# Minibinder design against a bacterial Hpt protein

Target, a bacterial Hpt protein: MMKLPLIDWEKCVELVSGNKDLAKNLLDLFFHHLPLSHNDITSAYDKKDFKRLSDQLHKLYGACCYCAVPTLTQAINQLSEAIKTKQDMMLEKLFQNLNQEIEAVKREYGKWSEEVL

Starting binder: HRVLTAEERREEEQRELARELRIAFRVARGFLRLYERSEDPEERQRLLWFMEWVIDVIEYLLPETPDATDEQYEEYERFRAIVERLSQ

In silico complex, binder last:
């Protein structure tokens, strides 16, 4: 019950200096293209291409920071750090946690668009 | 109540992709301004990573948008060149 919000709308607006239209455009763009980012990350992970994986995680991290998705951002950061410090025993758990957080924010975005009737 | 034909569905999808392309450029311009105002090296790095993500989105959308204008291709080339230079 004390977890961070999946999508922090107020923070997203603050990060773009109060521009609500830009914040909405940003979130829509992010969630419409998140599956492509996820597929690229999954492909890199399955192939053990850790340079490509790290590059893709950095790009997604940048987008997550400005879309204000704090738990997904944390999951990306944890996996990136484990790759950088070669914590191989942690990688599968952290990758599965990343997958779970991606699905969680996608579900929240879907509910968010329905509530804005 | 009218069911769209396969052709009409494809045309609606093309219009949606064109709208997303315009949105992606609006986001790109907005975040380049944020980068230019930032004095924090860590924030500038996160902004560069995000702008690289936006470049990937534009590169996906352009070939899927047959109505993309010459001005949009020129804006993409300028944006890509700026981000590449800043990342060096």
């Amino acid at each position: 019950m004390m977890k961070l919000p999946l999508i922090d709308w107020e923070k997203c607006v603050e990060l773009v200096s109060g521009n609500k239209d830009l914040a909405k455009n940003l979130l829509d763009l992010f969630f419409h293209h998140l599956p492509l980012s996820h597929n690229d990350i999954t492909s890199a992970y399955d192939k053990k291409d850790f340079k490509r994986l790290s590059d893709q995680l950095h790009k997604l991290y940048g987008a997550c920071c400005y879309c204000a998705v704090p738990t997904l951002t944390q999951a990306i950061n944890q996996l990136s750090e484990a790759i950088k410090t070669k914590q191989d025993m942690m990688l599968e758990k952290l990758f599965q946690n990343l997958n779970q957080e991606i699905e969680a924010v996608k579900r929240e975005y879907g509910k968010w668009s329905e509530e804005v009737l | 109540h009218r069911v769209l034909t396969a052709e009409e569905r494809r045309e609606e999808e093309q219009r949606e992709l064109a709208r997303e392309l315009r949105i992606a450029f609006r986001v790109a311009r907005g975040f380049l301004r944020l980068y230019e105002r930032s004095e924090d090296p860590e924030e500038r790095q996160r902004l560069l990573w995000f702008m690289e993500w936006v470049i990937d989105v534009i590169e996906y959308l352009l070939p899927e948008t047959p109505d993309a204008t010459d001005e949009q291709y020129e804006e993409y080339e300028r944006f890509r060149a700026i981000v590449e230079r800043l990342s060096q």

Nothing here was measured in the lab: the structures and all effects on binding are computed predictions.

Step 1. Changing binder valine 57 to alanine makes little difference to the calculation, and the starting design remains the baseline. On helix 2, valine rests against target Leu29 and His33, while alanine reaches only His33. Its contact with Leu29 appears dispensable.

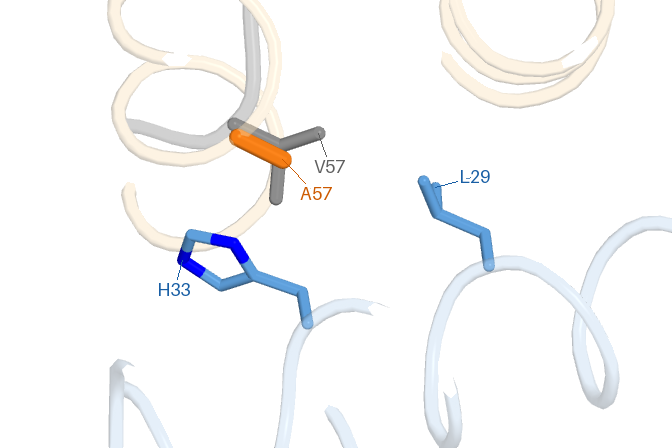
Valine 57 to alanine, with the old side chain in gray, the new one in orange and target Leu29 and His33 in blue. Dashes in these pictures mark polar contacts in a single prediction; a bond that most other predictions lack is treated as absent in the text.

Step 2. Tryptophan 53 to glutamate, on binder helix 2, is strongly disfavored. Tryptophan lies against target Leu29, Phe30, His33, Lys59 and Ala63 and hydrogen bonds to Ser37. Glutamate touches only Lys59 and Gly62, and binder Glu20 and Arg46 also lose contacts. A small, charged side chain probably cannot stand in for a ring on this largely nonpolar patch.

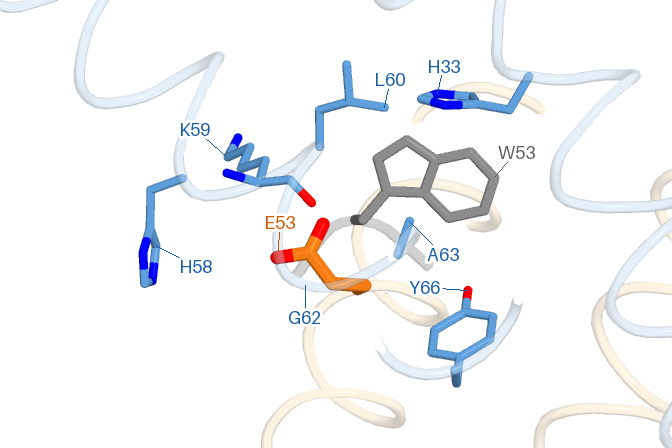
Tryptophan 53 to glutamate, with target residues including His33, Lys59, Gly62 and Ala63.

Step 3. The calculation favors tryptophan 53 to phenylalanine, which enters the baseline. The smaller ring keeps target Leu29, Phe30, His33 and Ala63, giving up Lys59 and the hydrogen bond to Ser37. Binder Val27 gains target Leu22 and binder Val54 gains Leu29, though some other contacts lapse. Nonpolar fit seems to matter more here than the hydrogen bond.

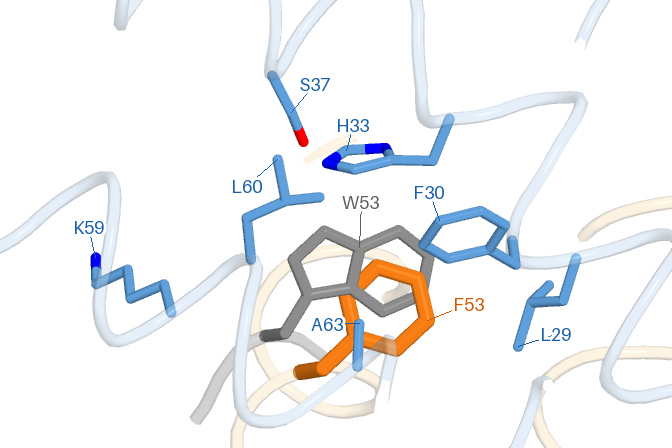
Tryptophan 53 to phenylalanine, with target residues including Leu29, Phe30, His33, Ser37 and Ala63.

Step 4. Leucine 34 to alanine, on binder helix 1, is disfavored and is not kept. Leucine touches target Val16, whereas alanine has no lasting partner. Binder Phe31 also loses Val16, and binder Val27 loses target Leu22 and Asn25. Despite gains elsewhere, the result suggests that leucine helps seat this part of the helix.

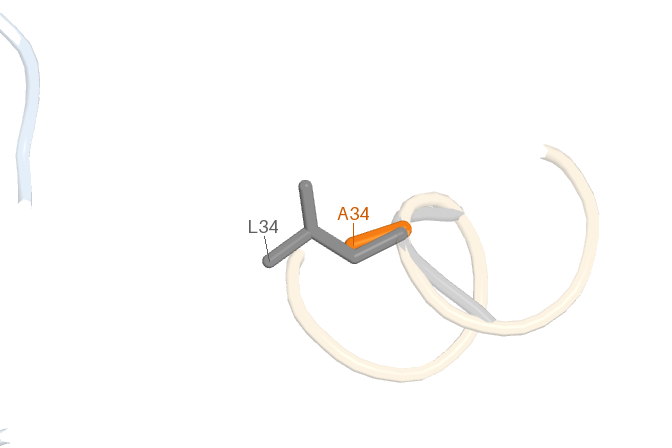
Leucine 34 to alanine, with the old binder superposed on the new pose and no target residue near enough to show.

Step 5. Glutamate 20 to leucine, phenylalanine 53 to tyrosine and aspartate 56 to proline together come out level with the baseline, which stays. Binder Leu20 still touches target His32 but cannot hydrogen bond to it. Of the old ring's target partners, Tyr53 keeps only Ala63, and binder Pro56 forfeits the salt bridge to target Lys59. The contacts do not explain why these losses are tolerated.

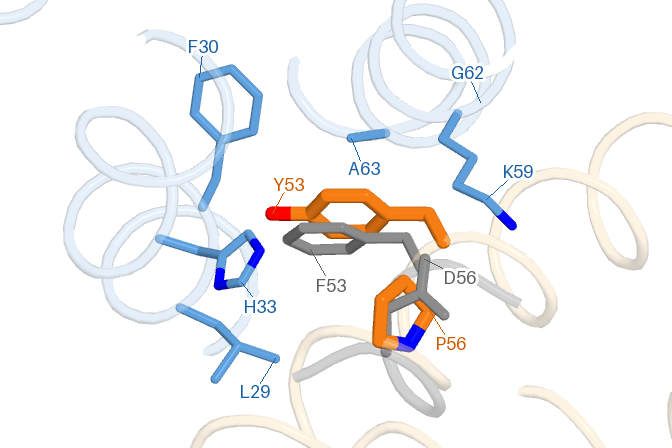
Phenylalanine 53 to tyrosine and aspartate 56 to proline, with target residues including Phe30, His33, Lys59 and Ala63.

Step 6. The combination of alanine 24 to lysine, valine 57 to isoleucine and tyrosine 60 to phenylalanine is heavily disfavored. In the baseline, these binder positions cover target Leu29, His33 and Leu36; the variant cannot be placed reliably on the target. A long, charged lysine beside nonpolar Leu29 is a plausible cause, but its effect is not separated from the others.

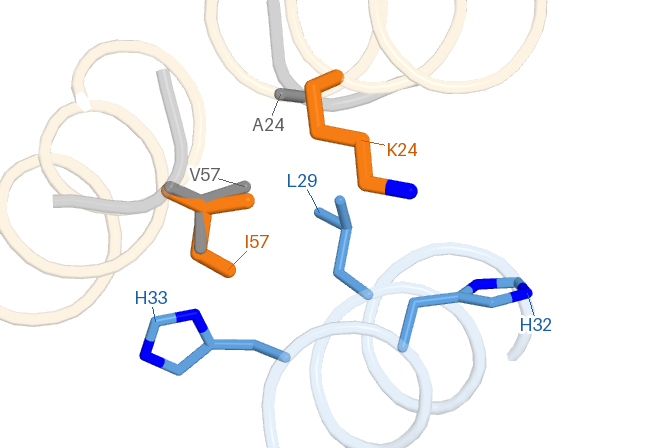
Valine 57 to isoleucine and alanine 24 to lysine, with target Leu29, His32 and His33.

Step 7. Alanine 24 to leucine, arginine 26 to methionine and phenylalanine 31 to tyrosine, all on binder helix 1, are strongly disfavored as a set. Leu24 keeps target Leu29, and Met26, like the arginine, only grazes the target. Binder Phe31 lies among target Val16, Leu22, Leu26 and Tyr66, but tyrosine retains only Tyr66. Binder Val27 also loses target Leu22, Asn25 and Leu29. The added hydroxyl may suit this greasy patch poorly, or bulk at position 24 may displace the helix.

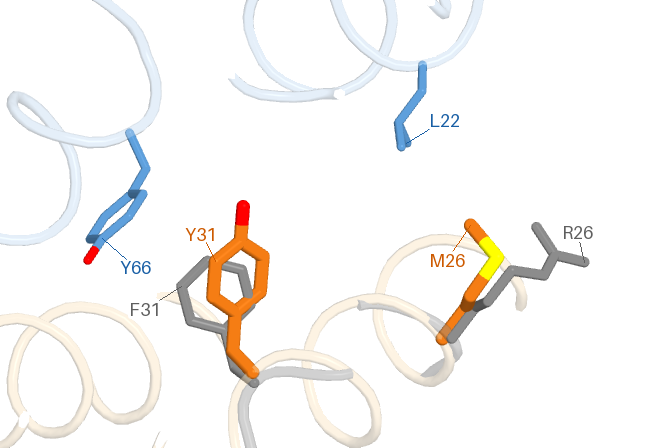
Phenylalanine 31 to tyrosine and arginine 26 to methionine, with target Leu22 and Tyr66 and the old binder superposed on the new pose.

Step 8. Glycine 30 to isoleucine, glutamate 52 to glutamine and valine 57 to alanine are together favored by the calculation, and all three join the baseline. Binder Ile30 rests on target Leu22, which glycine hardly reaches, and binder Gln52 meets target Lys59, where glutamate has no stable contact. Ala57 again keeps only target His33, and binder Arg26 gains a hydrogen bond to target Asn25. Since the alanine alone is neutral in step 1, the benefit may come from the other two, though neither is isolated.

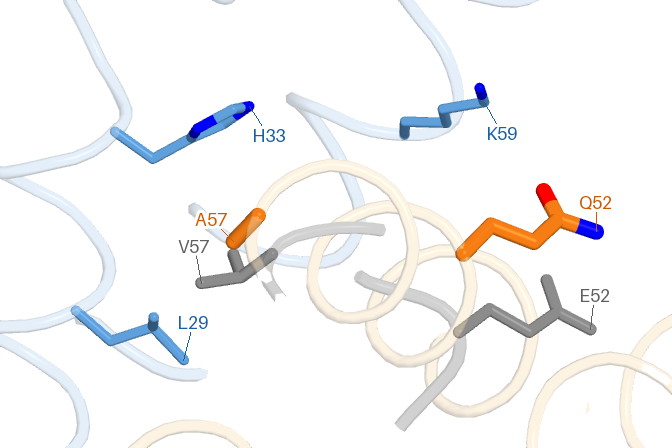
Valine 57 to alanine and glutamate 52 to glutamine, with target Leu29, His33 and Lys59.

Step 9. The calculation is indifferent to serine 87 to alanine, so serine stays. This position is on binder helix 3, and neither side chain makes a lasting contact with the target, which probably accounts for the result.

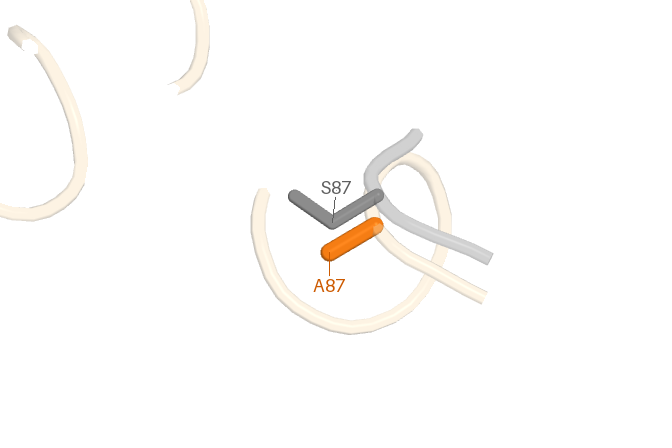
Serine 87 to alanine, with no target residue near enough to show.

Step 10. Tyrosine 60 to lysine, on binder helix 2, is neither favored nor disfavored, and the baseline stands. Both side chains lean on target Leu36. The hydrocarbon stretch of lysine can apparently supply what the ring does.

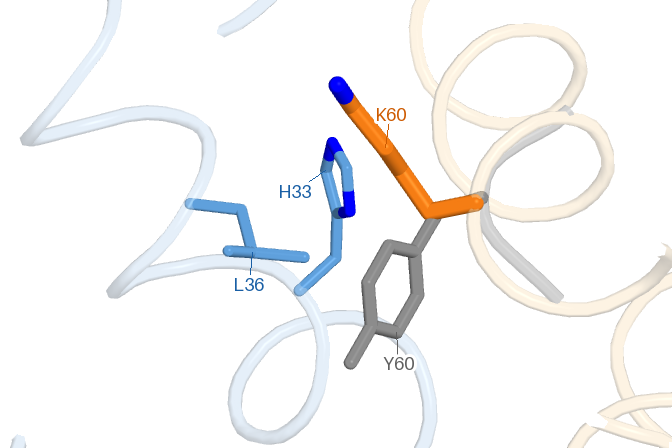
Tyrosine 60 to lysine, with target His33 and Leu36.

Step 11. Lengthening binder aspartate 56 to glutamate leaves the prediction about the same and is not adopted. Glutamate preserves the salt bridge with target Lys59 and adds a hydrogen bond to target Gln56, but it also approaches the negative charge of target Asp40. The gain and the repulsion may cancel.

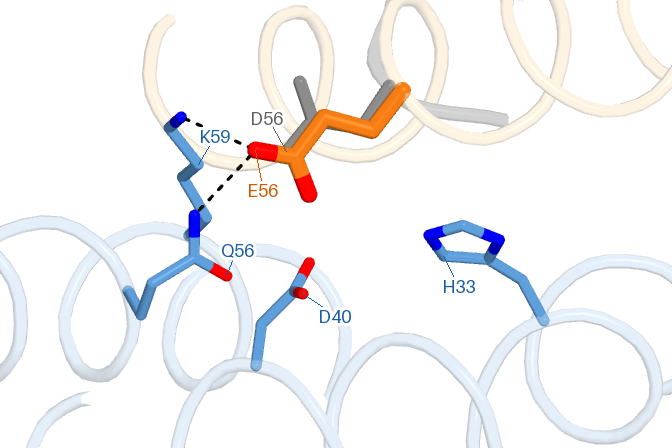
Aspartate 56 to glutamate, with target His33, Asp40, Gln56 and Lys59.

Step 12. Tyrosine 60 to phenylalanine is neutral, and the binder keeps its tyrosine. The ring contacts target Leu36 with or without the hydroxyl, so that group seems unnecessary. This also makes the substitution a less likely cause of the loss in step 6.

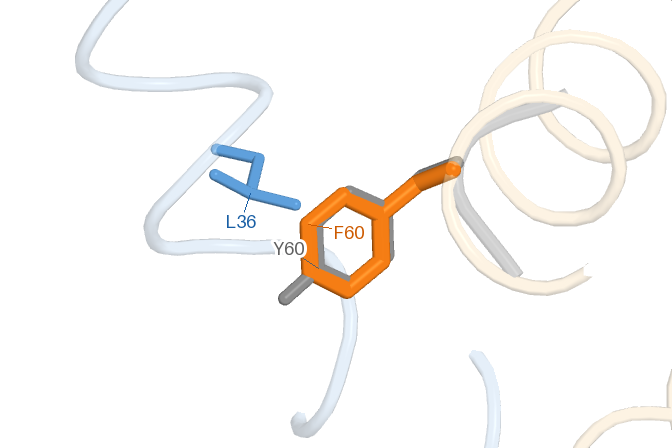
Tyrosine 60 to phenylalanine, with target Leu36.

Step 13. The calculation strongly disfavors glutamate 20 to histidine, phenylalanine 31 to tyrosine and phenylalanine 53 to leucine in combination. No dependable bound arrangement emerges. In the baseline, binder Glu20 hydrogen bonds to target His32, Phe31 meets target Leu26 and Tyr66, and Phe53 nestles among target Phe30, His33, Lys59, Leu60 and Ala63. Altering both rings at once may undo the central packing. Tyr31 also features in step 7, but neither step isolates it.

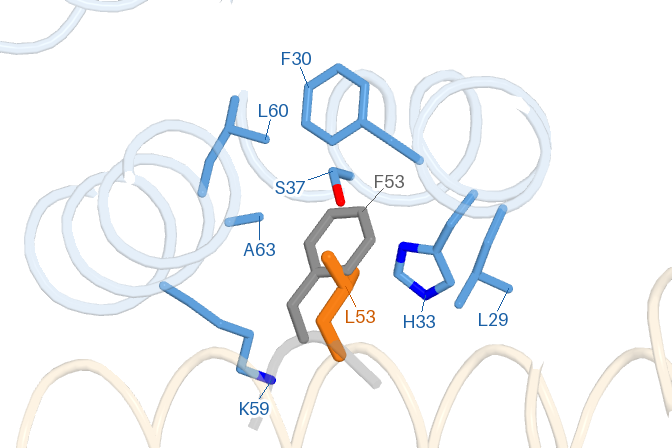
Phenylalanine 53 to leucine, with target residues including Phe30, His33, Lys59, Leu60 and Ala63.

Step 14. Arginine 46 to glutamine, phenylalanine 50 to tryptophan and alanine 57 to histidine, all on binder helix 2, are jointly disfavored. Gln46 keeps target Cys65 but loses Tyr61. Trp50 trades target Gly62 for Phe30 and Cys67, while His57 reaches target His32 and hydrogen bonds to His33. Meanwhile, binder Gln52 and Phe53 lose target Lys59, and binder Arg26 loses its bond to target Asn25. The larger rings may win their new contacts at the expense of the surrounding fit.

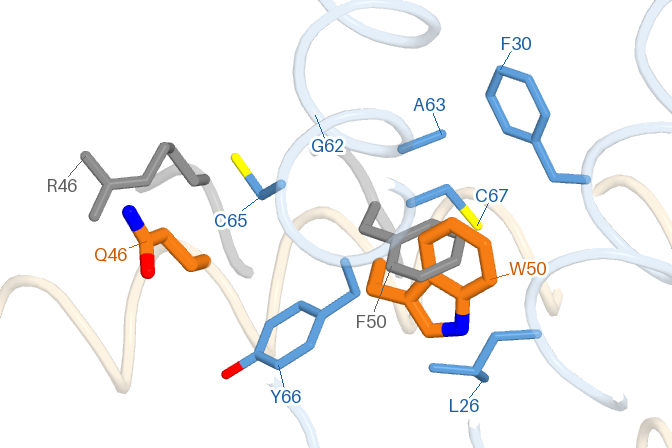
Phenylalanine 50 to tryptophan and arginine 46 to glutamine, with target residues including Leu26, Phe30, Cys65 and Tyr66.

Step 15. Valine 27 to lysine, on binder helix 1, is sharply disfavored. Valine sits against target Leu26 and Leu29, and with lysine the binder's placement becomes uncertain. The likely reason is the cost of burying a long, charged side chain against these leucines.

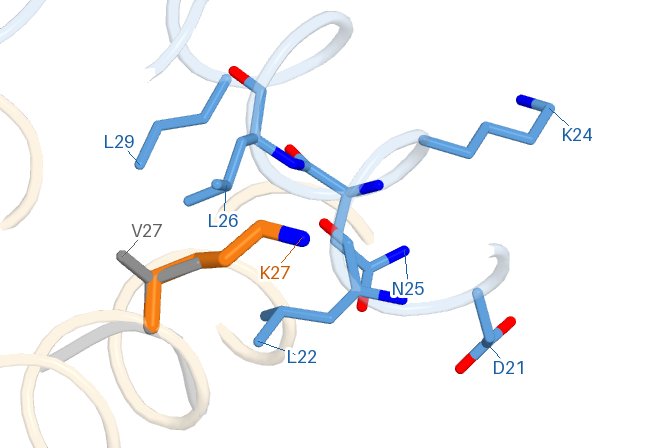
Valine 27 to lysine, with the variant superposed on the earlier pose and target residues including Leu22, Asn25, Leu26 and Leu29.

Step 16. Isoleucine 30 to tryptophan draws no clear preference from the calculation, so the binder retains isoleucine. Tryptophan keeps the contact with target Leu22 and extends to Val16. There seems to be room for a large ring here, but the extra reach brings no predicted benefit.

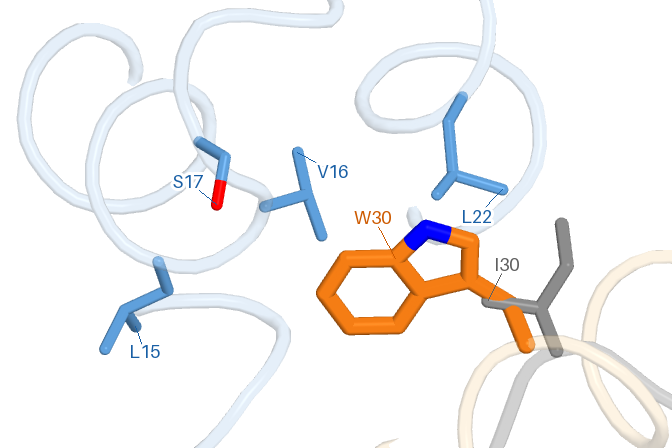
Isoleucine 30 to tryptophan, with target Leu15, Val16, Ser17 and Leu22.

The best design overall is the baseline from step 8, carrying glycine 30 to isoleucine, glutamate 52 to glutamine, tryptophan 53 to phenylalanine and valine 57 to alanine. It is favored over the starting design, and its interface is predicted with confidence.

Final binder: HRVLTAEERREEEQRELARELRIAFRVARIFLRLYERSEDPEERQRLLWFMQFVIDAIEYLLPETPDATDEQYEEYERFRAIVERLSQ

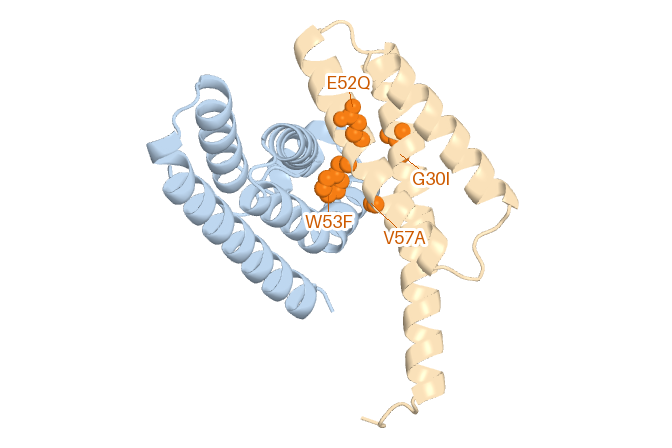
The final complex, with the target in pale blue, the binder in pale orange and side chains that differ from the start as orange spheres.

Against this target, the predictions favor a nonpolar face built from binder helices 1 and 2. The clearest preferences are phenylalanine at position 53, against target Phe30, His33 and Ala63, and valine over lysine at 27, against target Leu26 and Leu29. Leucine is preferred to alanine at 34, although it has no stable target contact in the final model. Binder Phe31 and Phe50 cover target Leu26 and Tyr66; the case for keeping them rests on combined substitutions, as does the case for Ile30 near target Leu22 and Gln52 near target Lys59.

Around this face, binder Glu20, Arg26 and Asp56 make polar contacts, though those of Glu20 and Asp56 appear replaceable. The calculation accepts isoleucine or tryptophan at 30, either acidic residue at 56, alanine or valine at 57, and tyrosine, phenylalanine or lysine at 60. It argues against putting charge into the nonpolar center, as with lysine at 27 or glutamate at 53, and against assuming that a larger side chain with more contacts will improve predicted binding.